Biochemist: This site mixes exposed hydrophobic side chains with lysines, glutamates and glutamines, so a binder has to cover greasy patches while satisfying the polar groups beside them. The target is a T9SS type A sorting domain-containing protein from an unclassified Chryseobacterium, and the binder is an antibody Fv, numbered sequentially along each chain.

Target sequence: MLSTKENNISHQIKIYPNPVNDIIFIKNGEDIKSFQIVDATGRIVLKETLEKNFINIQQLVSGQYILQIIKSNGTETFKFIKK

Starting design: VH: DVQLQESGPSLVKPSQTLSLTCSVTGDSITYGSWSWIRKFPGNRLEYMGYVGYNGKTYYNPSLKSRISITRDTSKNQYYLDLNSVTTEDTATYYCANVNKGYWGQGTLVTVSA VL: DIVLTQSPATLSVTPGNSVSLSCRASQSVLLMLHWYQQKSHESPRLLIKAVDTRMSGIPSRFSGSGSGTDFTLSINSVETEDFGMYFCQQSRSLPYTFGGGTKLEIK

Folding the sequences together gives this model.
């Protein structure tokens, strides 16, 4: 009974790899509806629905970005580096 | 509702430059990728390239550097220039945002003397 | 370039029967495989994104399956409005590529 609560921590959304070349993979992303990516100046560069637990970012130039994952009851934010 | 509409000439002479415009309404071309795709006689589809945010471009190497894709964000339009055309460039040209599934209705361009 | 091979080239079917269309990739595209319908004199219409996600407004008789290199579009109980060309498209690697198409026609 109580051991299953420790497994809830392992279900937090994670993204990988970081740094990333072309594809961001998402672990534990079952409730994701959409995402957006903003650059270092806060401009939106990509904004799409999410059908599977990966995001193709081939179109992004190298640099630092913020991934905002939009869930049914909130938003999670991740920093990543595009190589 | 998002709409993409191609415009430009339907007849181009060999060796000239084919120039097309895509007008986008209902979404902004300042983010995402905005593509040109053509369909040859015989139903073969070819991805030509895109212009994306920050003006970054990708061009299919099959076009041997004859292609240029540019944009004007103030008009929410993007453009195709295909240089040195031959009759083999006769096709229906589509503008598209492939990731979102948006396609224009297409414009047939015939290359003929 | 990733080559997508569709089979059969032409599929003749009586309305009401079910069909399966094949798309095979020359290398893995993971789940980045999409299905389009194109009827005469129309632009391509995205039916299914990322193997099995039906786009809004697409009837439930359309379904997709597969992963990696081997993909299938299934149409359960084909209706007369379904006849036309079907293309698969991969978005794993640039340039994106399309299959040669399957023509679905009335038997």
């Amino acid at each position: 009974m109580l051991s299953t609560k420790e497994n809830n921590i392992s279900h937090q959304i994670k993204i990988y790899p970081n740094p990333v070349n072309d594809i961001i993979f998402i672990k534990n992303g079952e409730d994701i509806k959409s995402f957006q990516i903003v650059d270092a100046t806060g401009r939106i560069v990509l904004k799409e629905t999410l059908e599977k637990n990966f995001i193709n970012i081939q179109q992004l130039v190298s640099g630092q970005y913020i991934l905002q994952i939009i869930k049914s009851n909130g938003t999670e934010t991740f920093k990543f580096i595009k190589k | 509702d998002v709409q993409l509409q191609e415009s430009g000439p339907s007849l181009v002479k060999p060796s000239q430059t084919l120039s097309l415009t895509c007008s986008v309404t209902g979404d902004s071309i300042t983010y995402g990728s905005w593509s040109w795709i053509r369909k040859f006689p015989g139903n073969r589809l070819e991805y030509m390239g895109y212009v994306g945010y920050n003006g970054k471009t990708y061009y299919n190497p099959s076009l041997k550097s004859r292609i240029s894709i540019t944009r004007d964000t103030s008009k929410n339009q993007y453009y195709l220039d295909l240089n040195s055309v031959t009759t083999e460039d006769t096709a229906t040209y589509y503008c598209a945002n492939v990731n979102k599934g948006y396609w224009g209705q297409g414009t047939l361009v015939t290359v003929s003397a | 370039d990733i080559v997508l091979t569709q089979s059969p080239a032409t599929l003749s079917v009586t309305p009401g029967n079910s069909v399966s269309l094949s798309c095979r990739a020359s290398q893995s595209v993971l789940l980045m495989l999409h299905w389009y319908q194109q009827k005469s004199h129309e632009s391509p219409r995205l039916l299914i994104k990322a193997v099995d996600t039906r786009m809004s407004g697409i009837p439930s008789r359309f379904s997709g399956s597969g992963s990696g290199t081997d993909f299938t579009l299934s149409i359960n109980s084909v209706e007369t409005e379904d006849f036309g060309m079907y293309f698969c498209q991969q978005s794993r690697s640039l340039p994106y590529t399309f299959g040669g198409g399957t023509k679905l026609e009335i038997k």

Structural biologist: All the structures here are predicted, and every effect on binding is computed from them rather than measured.

Biochemist: The first swap is VL R92Q, where the arginine rests against target Ile23. Might this mutant be expected to bind more poorly?

Structural biologist: Yes, much poorer binding is expected. The backbone of VL Gln92 hydrogen-bonds to target Gln58, as does VL Tyr96, but the Ile23 contact goes, along with a salt bridge from VL Lys49 to target Glu51. Arginine's long stem probably covers the isoleucine better.

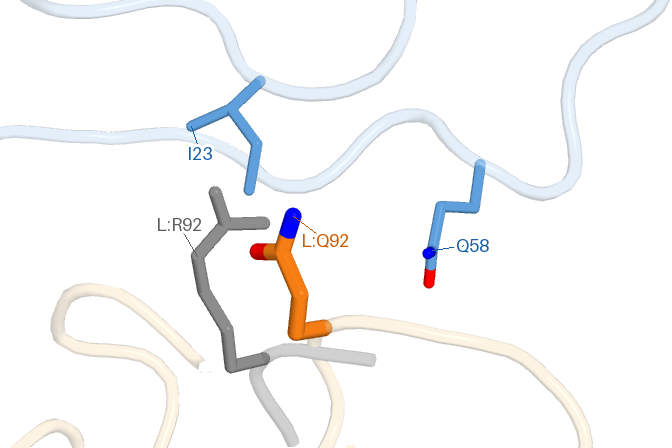
VL R92Q near target Ile23 and Gln58, with the old side chain gray, the new one orange and target residues blue. Each close-up shows one of several predicted models, with close polar atoms joined by dashes; some don't hold up in repeat predictions, and the text doesn't count them.

Biochemist: VH Lys56 lies against target Gln59 and Val61 and hydrogen-bonds to the Leu60 backbone. Is VH K56N a stronger binder?

Structural biologist: Yes, it is predicted to be stronger, and becomes the running best. Asparagine keeps the Val61 contact and bonds to the Gln59 backbone instead. A short, neutral amide may meet this loop at less cost than a flexible, charged lysine.

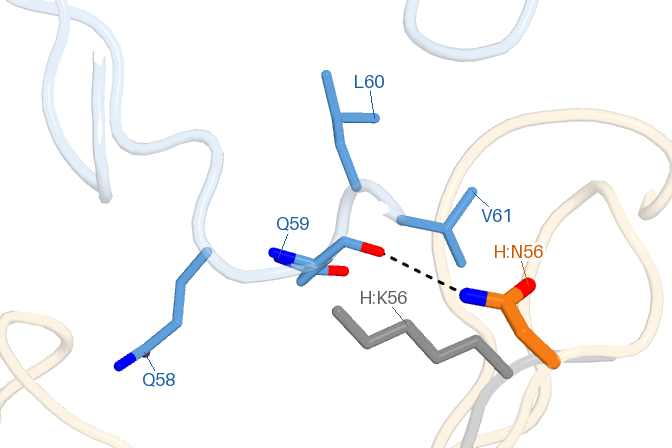
VH K56N beside target Gln58, Gln59, Leu60 and Val61.

Biochemist: Next come VH S33A and VH K100F together. The serine hydrogen-bonds to target Gln59, the lysine to the backbone of target Lys47. Is this an improvement?

Structural biologist: No, a predicted regression. Alanine merely leans on Gln59, phenylalanine finds no lasting partner, and VL Leu31 leaves target Lys52 and Phe54. Giving up the polar bonds plausibly hurts, though neither swap can be singled out.

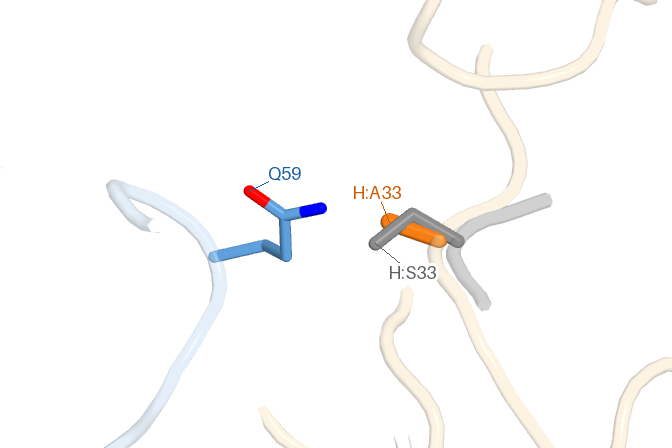
VH S33A with target Gln59.

Biochemist: VH Asn99 touches and hydrogen-bonds to target Glu48, and VL Arg92 covers Ile23. Tell me whether VH N99K with VL R92N affects binding.

Structural biologist: It seems to: predicted binding weakens sharply. No reliable pose emerges, so there are no contacts to interpret. Lysine near a glutamate sounds attractive, but its effect cannot be separated from losing the arginine, whose replacement was costly before.

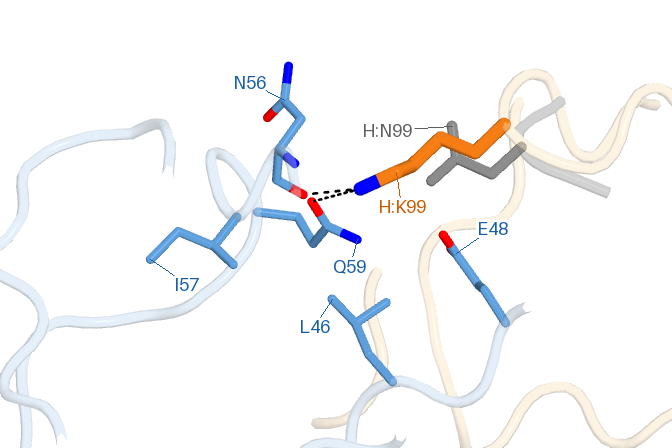
VH N99K among target Leu46, Glu48, Asn56, Ile57 and Gln59.

Biochemist: VL Met32 nestles against target Ile23, Phe54 and Asn56. Should we expect VL M32P to bind more poorly?

Structural biologist: Yes, far more poorly in the prediction. Proline reaches only Phe54, and the VH Asn99 bond to Glu48 disappears. The short ring probably cannot span this patch as methionine does, and it may distort CDR-L1.

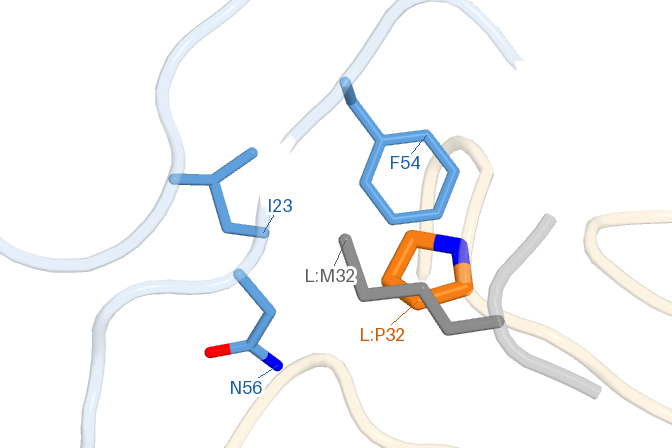
VL M32P facing target Ile23, Phe54 and Asn56.

Biochemist: Now that same M32P comes with VL L31Y, where the leucine contacts target Lys52 and Phe54. Is this mutant stronger than the running best?

Structural biologist: No, it is modelled as much weaker. Tyrosine keeps leucine's partners and adds target Phe25, but proline again misses Ile23 and Asn56. The extra aromatic contact apparently cannot compensate, and tyrosine's value alone remains unknown.

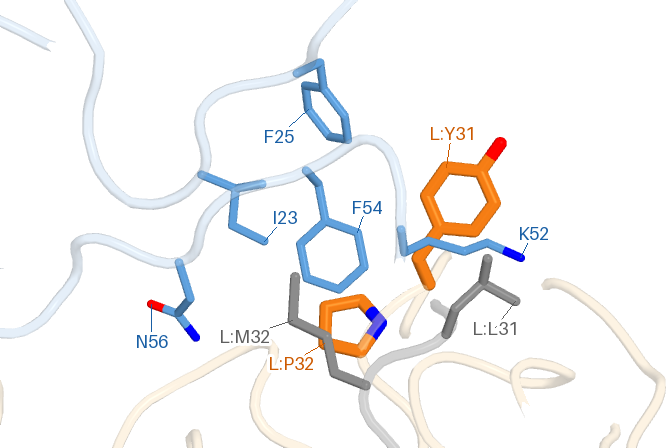
VL L31Y and M32P with target Ile23, Phe25, Lys52, Phe54 and Asn56.

Biochemist: VL Asp52 forms a salt bridge with target Lys52. Does VL D52E improve binding?

Structural biologist: No, the prediction is a step backward. Glutamate keeps the bridge and also lies along the lysine, while VH Asn99 loses its bond to Glu48. The local contacts don't explain the decline; perhaps the longer side chain shifts the fit.

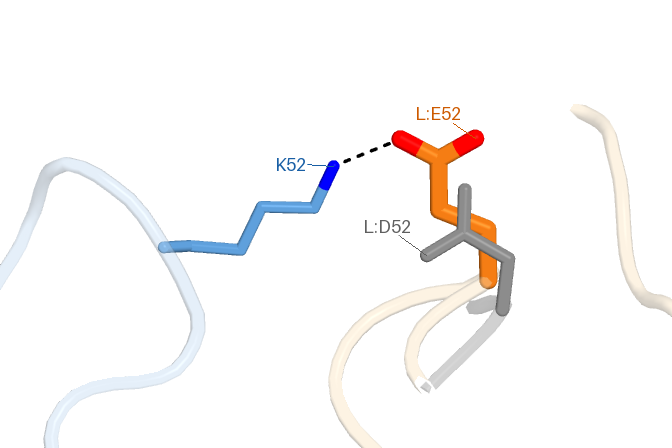
VL D52E opposite target Lys52.

Biochemist: VH Tyr53 sits on target Val45 and Leu60 and hydrogen-bonds to Tyr65 and the Val61 backbone. Tell me whether VH Y53R matters.

Structural biologist: It appears to: computed binding falls steeply, and the complex cannot be placed with confidence. Tyrosine offers a flat ring for the hydrophobic side chains and a hydroxyl for the polar groups. A flexible cation is probably a poor substitute.

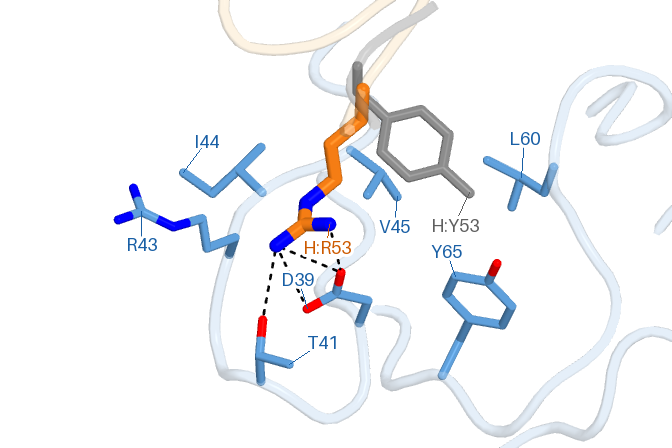
VH Y53R amid target Asp39, Thr41, Arg43, Ile44, Val45, Leu60 and Tyr65.

Biochemist: VH Tyr31 covers target Ile44, Val45 and Lys47, while VH Ser33 bonds to Gln59. Might VH Y31H with VH S33E bind more poorly?

Structural biologist: Yes, a large loss is expected. Glutamate still bonds to Gln59, but histidine retains only Val45, and hydrogen bonds from VH Asn54 to target Arg43 and VH Asn99 to Glu48 vanish. Reduced hydrophobic cover, a poorly accommodated charge, or both could be responsible.

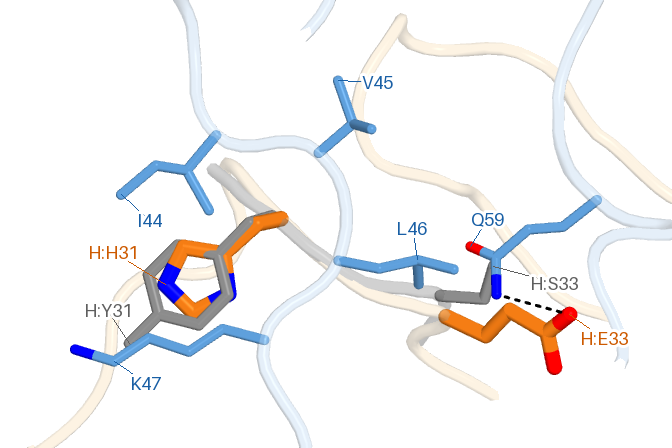
VH Y31H and S33E with target Ile44, Val45, Leu46, Lys47 and Gln59.

Biochemist: VL Ser93 only grazes target Gln58. Is VL S93H a stronger binder?

Structural biologist: No, it is predicted to bind about as well, so the running best stands. Histidine also just brushes Gln58, and the VH Asn54 bond to Arg43 drops out at no evident cost. This side chain seems peripheral.

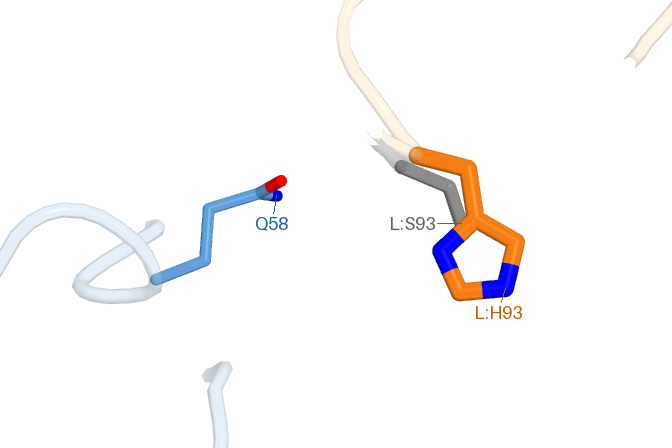
VL S93H near target Gln58.

Biochemist: Back to VL Asp52 and its salt bridge with target Lys52. Is VL D52T an improvement?

Structural biologist: No, a computed regression. Threonine makes a neutral hydrogen bond to the lysine, VL Leu31 slips off that residue, and the VH Asn99 bond to Glu48 is lost. Since glutamate also falls short, aspartate's charge and short reach probably both count.

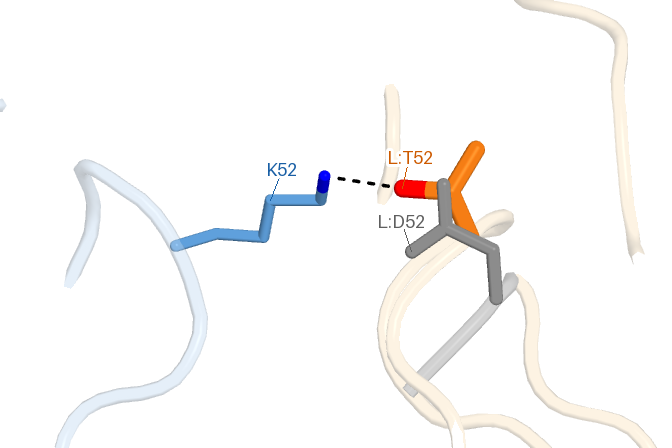
VL D52T beside target Lys52.

Biochemist: Now VL D52P replaces that bridging aspartate, and VL Y96E replaces a tyrosine that scarcely meets target Gln58. Tell me whether the pair affects binding.

Structural biologist: It seems to: binding is predicted to weaken greatly, with no trustworthy pose. Proline cannot form the salt bridge, and glutamate may put a charge where VH and VL meet. Either could contribute.

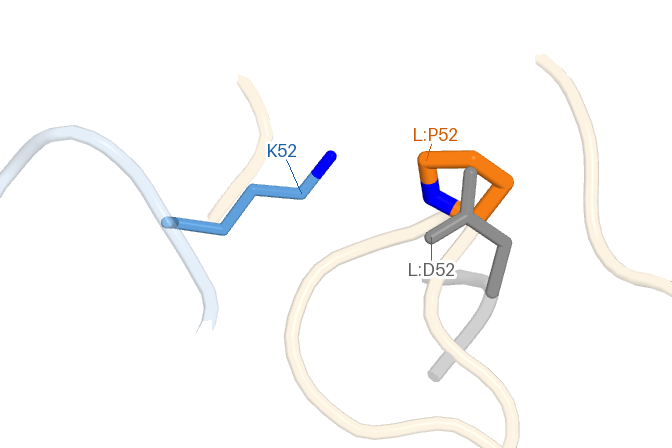
VL D52P with target Lys52.

Biochemist: VH Gly32 makes a backbone-to-backbone hydrogen bond with target Val45. Would you expect VH G32E to bind more poorly?

Structural biologist: Yes, much poorer binding is expected. The backbone bond survives, and glutamate touches target Leu46, but it lands near the like charge of target Glu48. VH Tyr31 also loses Ile44. Repulsion and crowding probably outweigh a new salt bridge from VL Lys49 to Glu48.

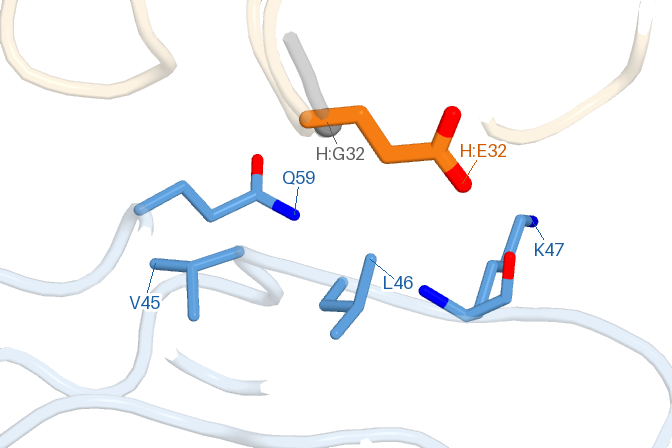
VH G32E alongside target Val45, Leu46, Lys47 and Gln59.

Biochemist: Consider VH Tyr53 again, with its ring on Val45 and Leu60 and its bonds to Val61 and Tyr65. Is VH Y53Q stronger?

Structural biologist: No, it is predicted to be weaker, though less drastically than the arginine mutant. Glutamine keeps Val45 and the Tyr65 bond but gives up Leu60 and the Val61 backbone. It appears to do only part of tyrosine's job.

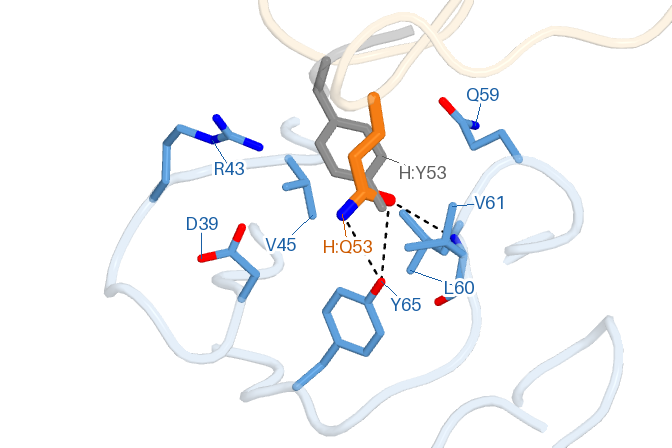
VH Y53Q among target Asp39, Arg43, Val45, Gln59, Leu60, Val61 and Tyr65.

Biochemist: VL Leu94 presses against target Gln58 and hydrogen-bonds to it through its own backbone. Does VL L94Y represent an improvement?

Structural biologist: Yes, a predicted improvement, and it joins VH K56N in the running best. Tyrosine stays against Gln58, but the backbone bond goes, as do the bonds from VH Asn54 and Asn99. The contacts don't explain the gain, although a broad ring may suit the flat glutamine amide.

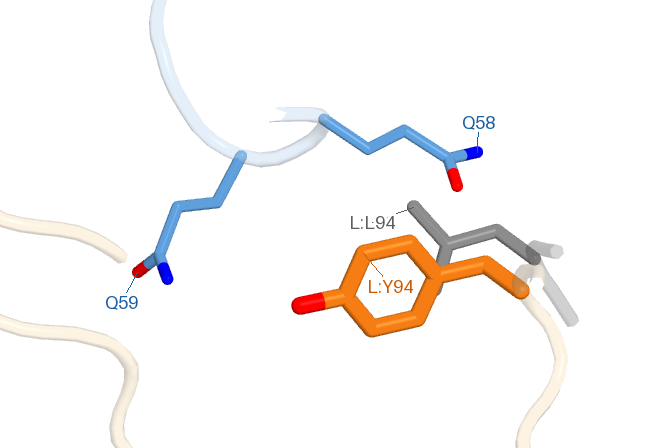
VL L94Y next to target Gln58 and Gln59.

Biochemist: VH Tyr31 lies over target Ile44, Val45 and Lys47, and VL Thr53 against target Glu51. Tell me whether VH Y31I with VL T53V affects binding.

Structural biologist: It seems to: modelled binding improves, and both swaps are kept. Isoleucine settles on Ile44 and Leu46, while valine stays against Glu51. Matching aliphatic side chains could help, and threonine's hydroxyl seems dispensable, but the credit cannot be divided.

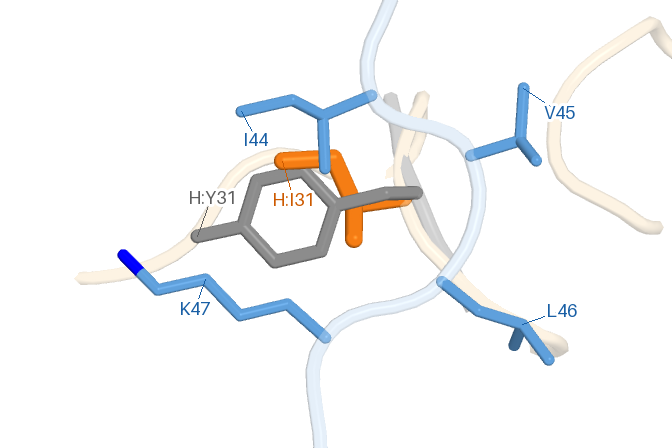
VH Y31I with target Ile44, Val45, Leu46 and Lys47.

Biochemist: Which design is best overall?

Structural biologist: That last one, carrying VH Y31I and K56N with VL T53V and L94Y. It is predicted to bind far better than the start, with a confidently modelled interface.

Final design: VH: DVQLQESGPSLVKPSQTLSLTCSVTGDSITIGSWSWIRKFPGNRLEYMGYVGYNGNTYYNPSLKSRISITRDTSKNQYYLDLNSVTTEDTATYYCANVNKGYWGQGTLVTVSA VL: DIVLTQSPATLSVTPGNSVSLSCRASQSVLLMLHWYQQKSHESPRLLIKAVDVRMSGIPSRFSGSGSGTDFTLSINSVETEDFGMYFCQQSRSYPYTFGGGTKLEIK

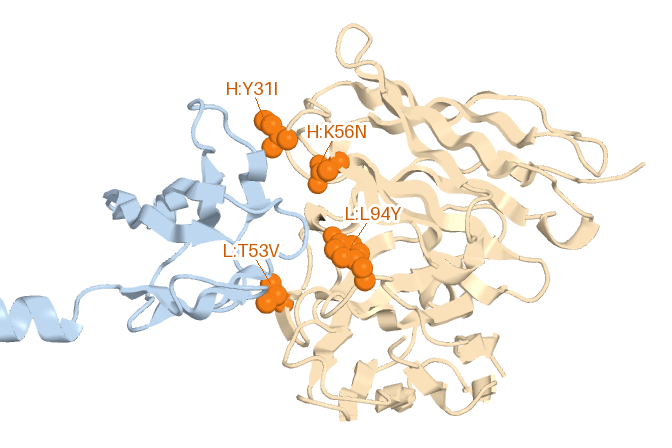
The whole final complex, with the target pale blue, the binder pale orange and side chains that differ from the start as orange spheres.

Biochemist: So what does this target want from a binder?

Structural biologist: The predictions favor hydrophobic cover with well-placed polar groups alongside. On VH, that means tyrosine at 53 over target Val45 and Leu60, glycine at 32 against the Val45 backbone, and a short amide at 56 for the Gln59 backbone. Isoleucine at 31, serine at 33, asparagine at 99 and lysine at 100 complete that side, though their swaps were only assessed in pairs.

On VL, they favor the long side chains of Met32 and Arg92 over target Ile23, with Met32 and Leu31 covering Phe54. Aspartate at 52 and lysine at 49 pair with target Lys52 and Glu51, valine at 53 is compatible with Glu51, and tyrosine at 94 suits Gln58. They argue against an acid at VH 32 near target Glu48, proline at VL 32, a shorter side chain at VL 92, and replacing VH Tyr53 or VL Asp52, even with a residue that preserves some of the same contacts.